Q: The target is the Trk system potassium uptake protein TrkA from Sedimentibacter.

Target sequence: MKILLVGGHTKLSYLAKLLKSSGHDVTIVNADKQLCEMLSDSHEVFAICGDGTKSSVLESANAAKMDAVIALTGNDASNLIICEISKKQFNIKTTLSIVNNPQNINMFKELGVDKCISAIQIFADFIEQM

Starting nanobody, numbered sequentially along the chain: EVQLVESGGGLVQPGGSLRLSCAASGFASISSAPIHWVRRAPGKGEELVARINAYFGTTYYADSVKGRFTISADISKNTAYLQMNSLRVEDTAVYYCARAIITVDGGRPTETPYHWGQGTLVTVSS

A: Every structure and binding outcome here is computed, not measured.

Q: What does Y55M+R99N do to the binder?

A: Tyr55 in CDR2 hydrogen-bonds to target Thr27 and rests against Phe46, while Arg99 in CDR3 hydrogen-bonds to target Ser40 and forms a salt bridge with Asp41. Predicted affinity falls, so the starting design stays. Met55 keeps only the packing, and Asn99 merely grazes target Asp41. The lost polar bonds at either site could be responsible.

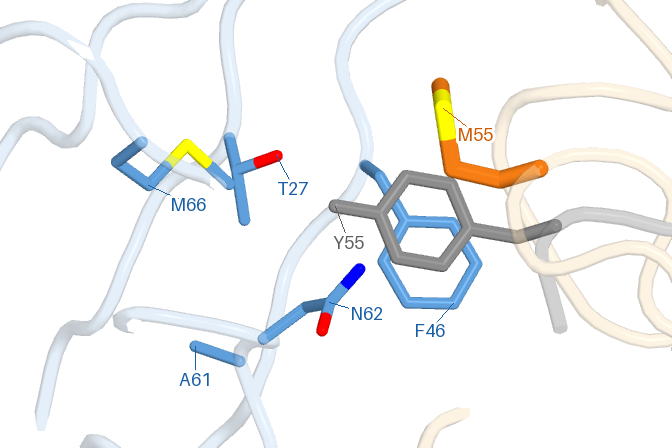
Y55M is shown with the old side chain gray, the new one orange, and target residues including Thr27 and Phe46 blue. Throughout, dashed lines are the polar contacts of just the one model drawn; only those that persist from model to model count as bonds in the text.

Q: And F27D+F56L?

A: Phe27 in CDR1 brushes target Asp41, and Phe56 in CDR2 lies against target Phe46. Predicted binding is essentially unchanged, and neither replacement is kept. Asp27 makes only glancing contacts, while Leu56 preserves the hydrophobic packing, which may explain the tolerance.

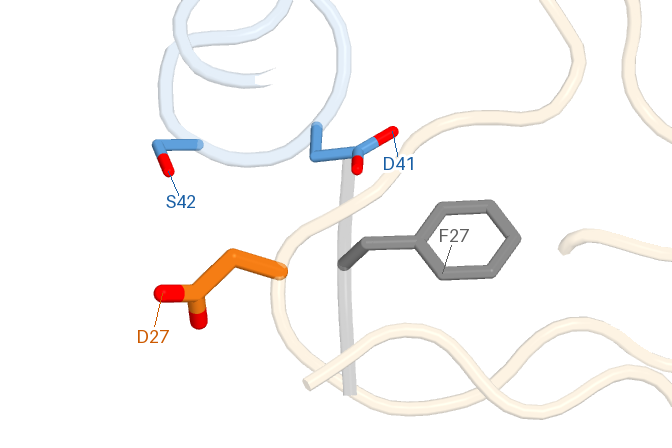
F27D appears beside target Asp41 and Ser42.

Q: How about T103I+Y114H, both in CDR3?

A: Thr103 touches target Cys49, while Tyr114 lies across target Glu37 and Asp41, hydrogen-bonding to the latter. Computed binding goes down relative to the start. Ile103 shifts to target Lys33, and His114 keeps the hydrogen bond but stops packing against Asp41. The smaller ring may cover this target helix less well.

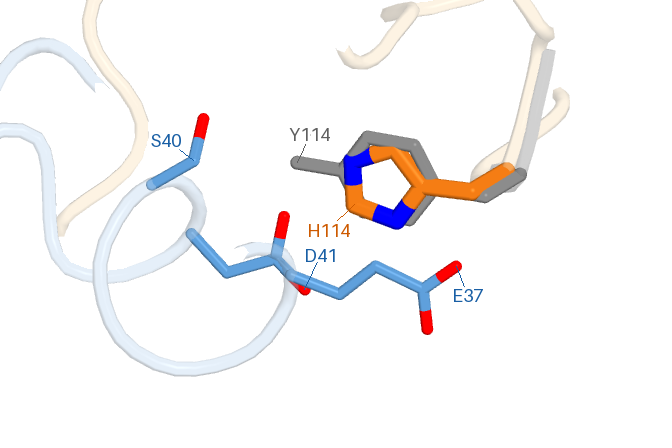
Y114H is drawn with target Glu37, Ser40 and Asp41.

Q: What happens with S32T+T103Y?

A: Ser32 in CDR1 hydrogen-bonds with target Ser40 and touches Glu44; Thr103 meets target Cys49. Predicted affinity rises, making this the best design so far. Thr32 retains serine's bonds and also reaches target Val45, plausibly through its extra methyl group, while Tyr103 stays on Cys49. Either replacement could supply the gain.

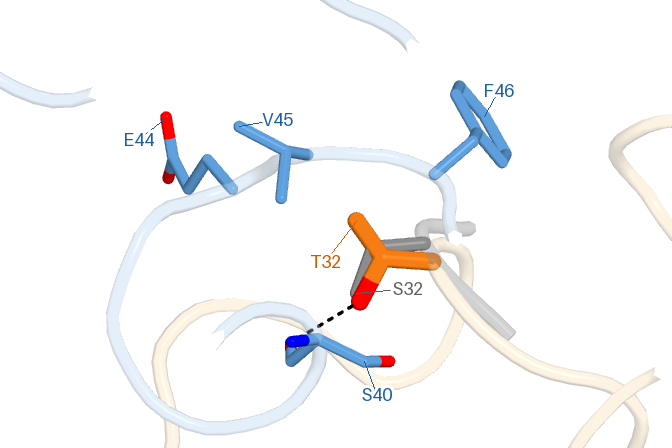
S32T is shown among target Ser40, Glu44, Val45 and Phe46.

Q: From there, what does T32S+I101L do?

A: Thr32 contacts target Ser40, Glu44 and Val45, and Ile101 in CDR3 nestles against the target helix at Lys33, Cys36 and Glu37. The calculation disfavors this design. Ser32 loses Val45 and a hydrogen bond to Ser40. Leu101 trades target Lys33 and Glu37 for Ala47 and Cys49, so isoleucine's branching may suit the helix better.

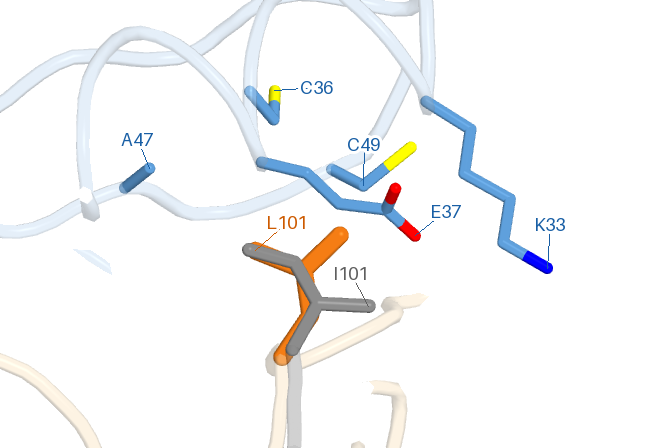
I101L appears with target Lys33, Cys36, Glu37, Ala47 and Cys49.

Q: What about S31N+V104L?

A: Ser31 in CDR1 skims target Phe46. Val104 in CDR3 pairs its backbone with target Cys49 and touches Val57. Predicted binding is sharply reduced. Asn31 remains peripheral, while Leu104 keeps both contacts and adds target Ser60, and binder Tyr55 shifts from target Ala61 toward Asp25. Leucine's bulk may disturb the fit, but the contacts do not clearly explain so large a drop.

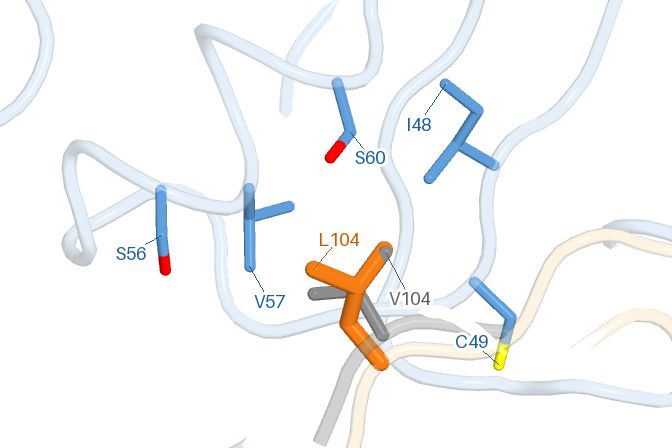
V104L is drawn near target Cys49, Val57 and Ser60.

Q: How does A28S+P109A fare?

A: Ala28 in CDR1 shares a backbone hydrogen bond with target Asp41, and Pro109 in CDR3 grazes target Ser60. The predicted effect is negative. Ser28 keeps its bond and adds one to the backbone of target Glu44, while Ala109 has no stable contact. Losing proline's rigidity might loosen CDR3.

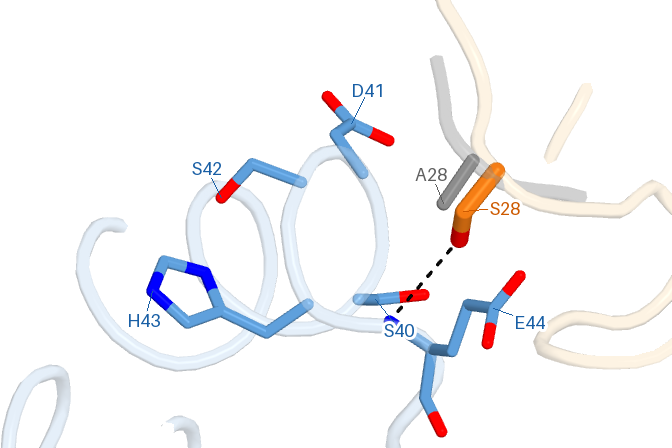
A28S is shown alongside target Ser40 through Glu44.

Q: And T32S+P109A?

A: Thr32 bonds to target Ser40 and leans on Glu44 and Val45; Pro109 just reaches target Ser60. Computed binding goes down, leaving S32T+T103Y the best design so far. Ser32 keeps the bonds but loses the packing, and Ala109 still brushes Ser60. Both the missing methyl and a looser loop are plausible causes.

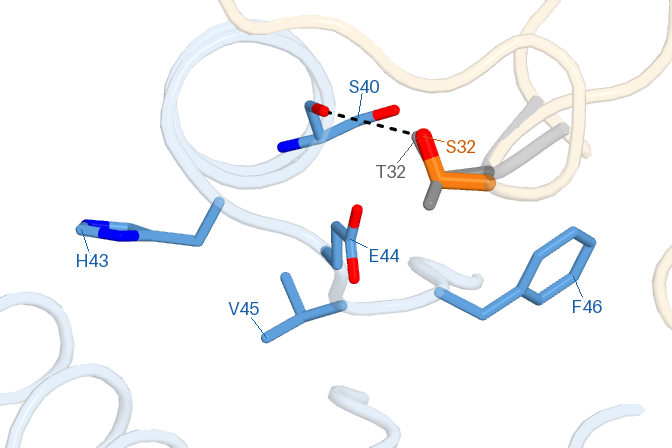
T32S appears with target Ser40, Glu44 and Val45.

Q: What comes of F27L+T112E?

A: Phe27 now rests on target Asp41, and Thr112 in CDR3 hardly reaches target Lys33. Predicted binding is improved, and both replacements carry forward. Leu27 maintains the packing, while Glu112 forms a salt bridge with Lys33. That charge pairing is a plausible contributor, though its effect is not isolated.

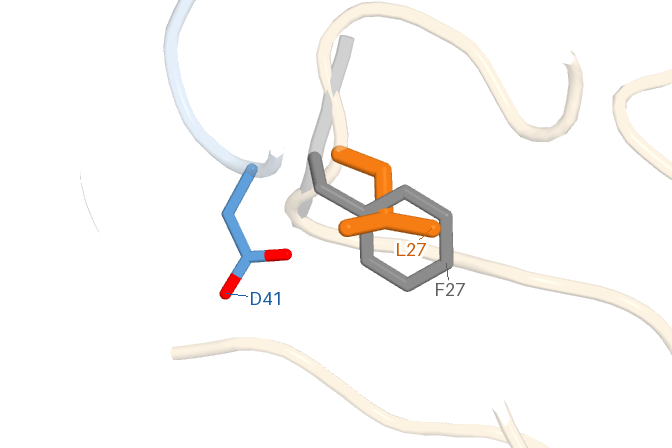
F27L is drawn beside target Asp41.

Q: What does Y103T+Y114F do to that design?

A: Tyr103 touches target Cys49, and Tyr114 covers target Glu37 and Asp41, hydrogen-bonding to Asp41. Predicted affinity falls steeply. Both new residues keep the packing, but Phe114 lacks the hydroxyl for that bond, and binder Thr32 loses a bond to target Ser40. This suggests the hydroxyl matters, although Thr103 may contribute.

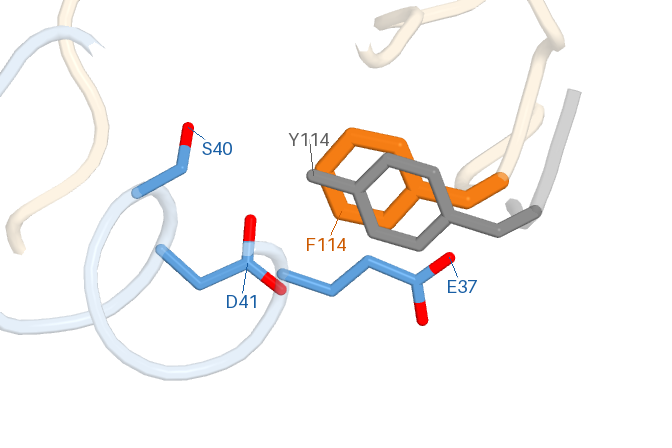
Y114F is shown with target Glu37, Ser40 and Asp41.

Q: How about A33V+Y103D?

A: Ala33 in CDR1 lightly touches target Ser40 and Phe46, and Tyr103 lies on target Cys49. The pair is strongly disfavored by the calculation. No reliable bound arrangement emerges, so there are no contacts to interpret. Crowding by valine or an unpaired charge on aspartate is only a guess.

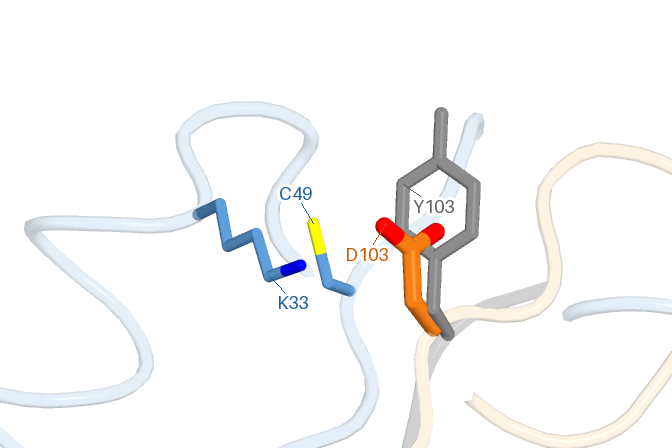
Y103D appears with target Lys33 and Cys49.

Q: And R99T+P109L?

A: Arg99 bonds to target Ser40 and pairs with Asp41, while Pro109 skims target Ser60. Computed binding goes far down. Thr99 has no lasting contact, binder Thr32 also loses its bonds to Ser40, and Leu109 remains marginal. Threonine, like asparagine, probably lacks the reach and charge this polar network needs, though removing proline may also cost something.

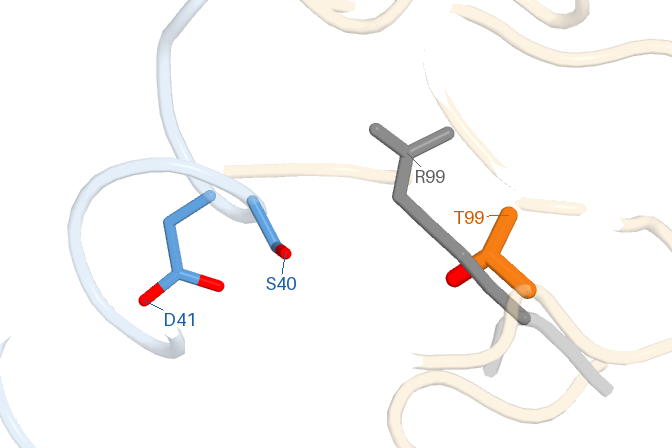
R99T is drawn with target Ser40 and Asp41.

Q: What happens with F56Q+Y103T?

A: Phe56 now sits against target Ser60 and Asn62, and Tyr103 against target Cys49. The predicted effect is positive, and this becomes the best design so far. Gln56 touches target Phe46 and hydrogen-bonds to the Ser60 backbone, while Thr103 only grazes Cys49. Binder Tyr55 exchanges a bond to target Ala61 for one to Asp25. Glutamine may suit this partly polar patch. Since Y103T is tolerated here, Y114F looks the likelier cause of the earlier drop.

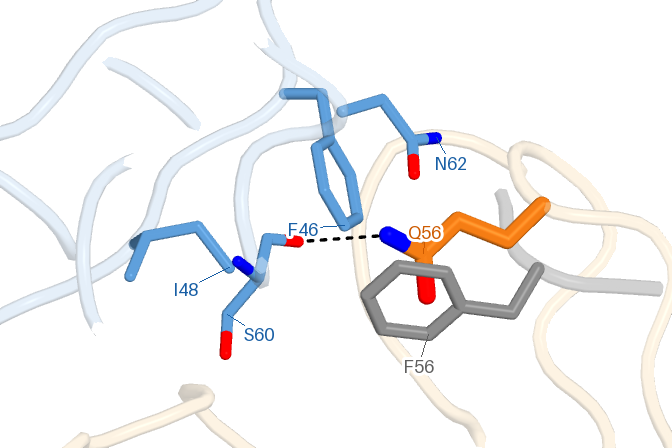
F56Q is shown among target Phe46, Ile48, Ser60 and Asn62.

Q: How does N53D+T103V fare?

A: Asn53 in CDR2 leans on target Phe46, and Thr103 brushes target Cys49. Predicted binding is reduced, so both replacements are dropped. Asp53 keeps its packing, and Val103 faintly touches target Lys33 and Cys49. The contacts explain little, though a negative charge beside a nonpolar ring may be costly.

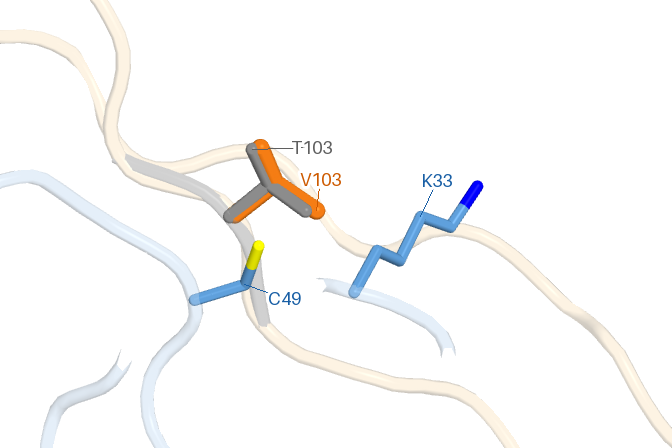
T103V appears beside target Lys33 and Cys49.

Q: What about A28S+R108D?

A: Ala28 bonds to the backbone of target Asp41 and touches Ser42 and His43; Arg108 in CDR3 has no consistent partner. Predicted affinity stays about level, and the pair is not kept. Ser28 adds hydrogen bonds to the target backbone at Asp41 and Glu44, while Asp108 remains unengaged. Those extra bonds may simply replace bonds to water.

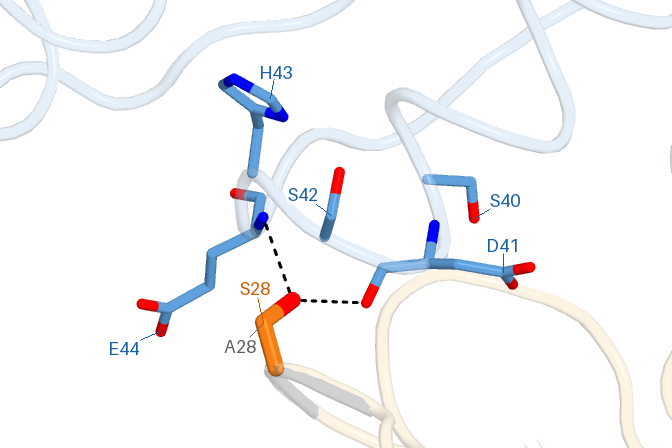
A28S is drawn with target Asp41, Ser42, His43 and Glu44.

Q: Which design is best overall?

A: It carries F27L+S32T+F56Q+T112E, with position 103 back at threonine, and its predicted binding is greatly improved over the start.

Final sequence: EVQLVESGGGLVQPGGSLRLSCAASGLASISTAPIHWVRRAPGKGEELVARINAYQGTTYYADSVKGRFTISADISKNTAYLQMNSLRVEDTAVYYCARAIITVDGGRPTEEPYHWGQGTLVTVSS

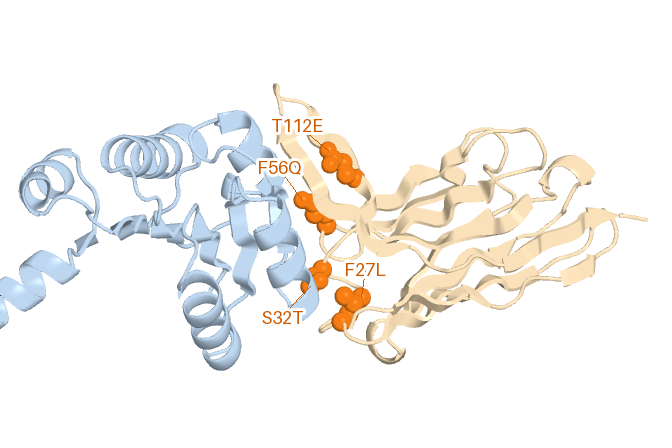
The final complex has the target pale blue, the binder pale orange, and side chains that differ from the start as orange spheres.

Q: What does this target want from a binder?

A: The predictions favor a polar network around target Ser40 and Asp41, supplied by the binder's long, positive Arg99, the hydroxyls of Thr32 and Tyr114, His115 and the Ala28 backbone. They also favor branched hydrophobic residues in CDR3, with Ile101 against the target helix, and Ile102 and Val104 pairing their backbones with target Cys49. Around target Phe46, the preferred binder residues are neutral and polar yet able to pack: Asn53, Tyr55 and Gln56. An acidic residue at binder position 112 complements target Lys33.

The predictions argue against shortening binder Arg99, replacing Tyr114 or Pro109, putting leucine at 101 or 104, and placing aspartate at 53 or 103. Because the replacements come in pairs, each of these preferences remains an inference.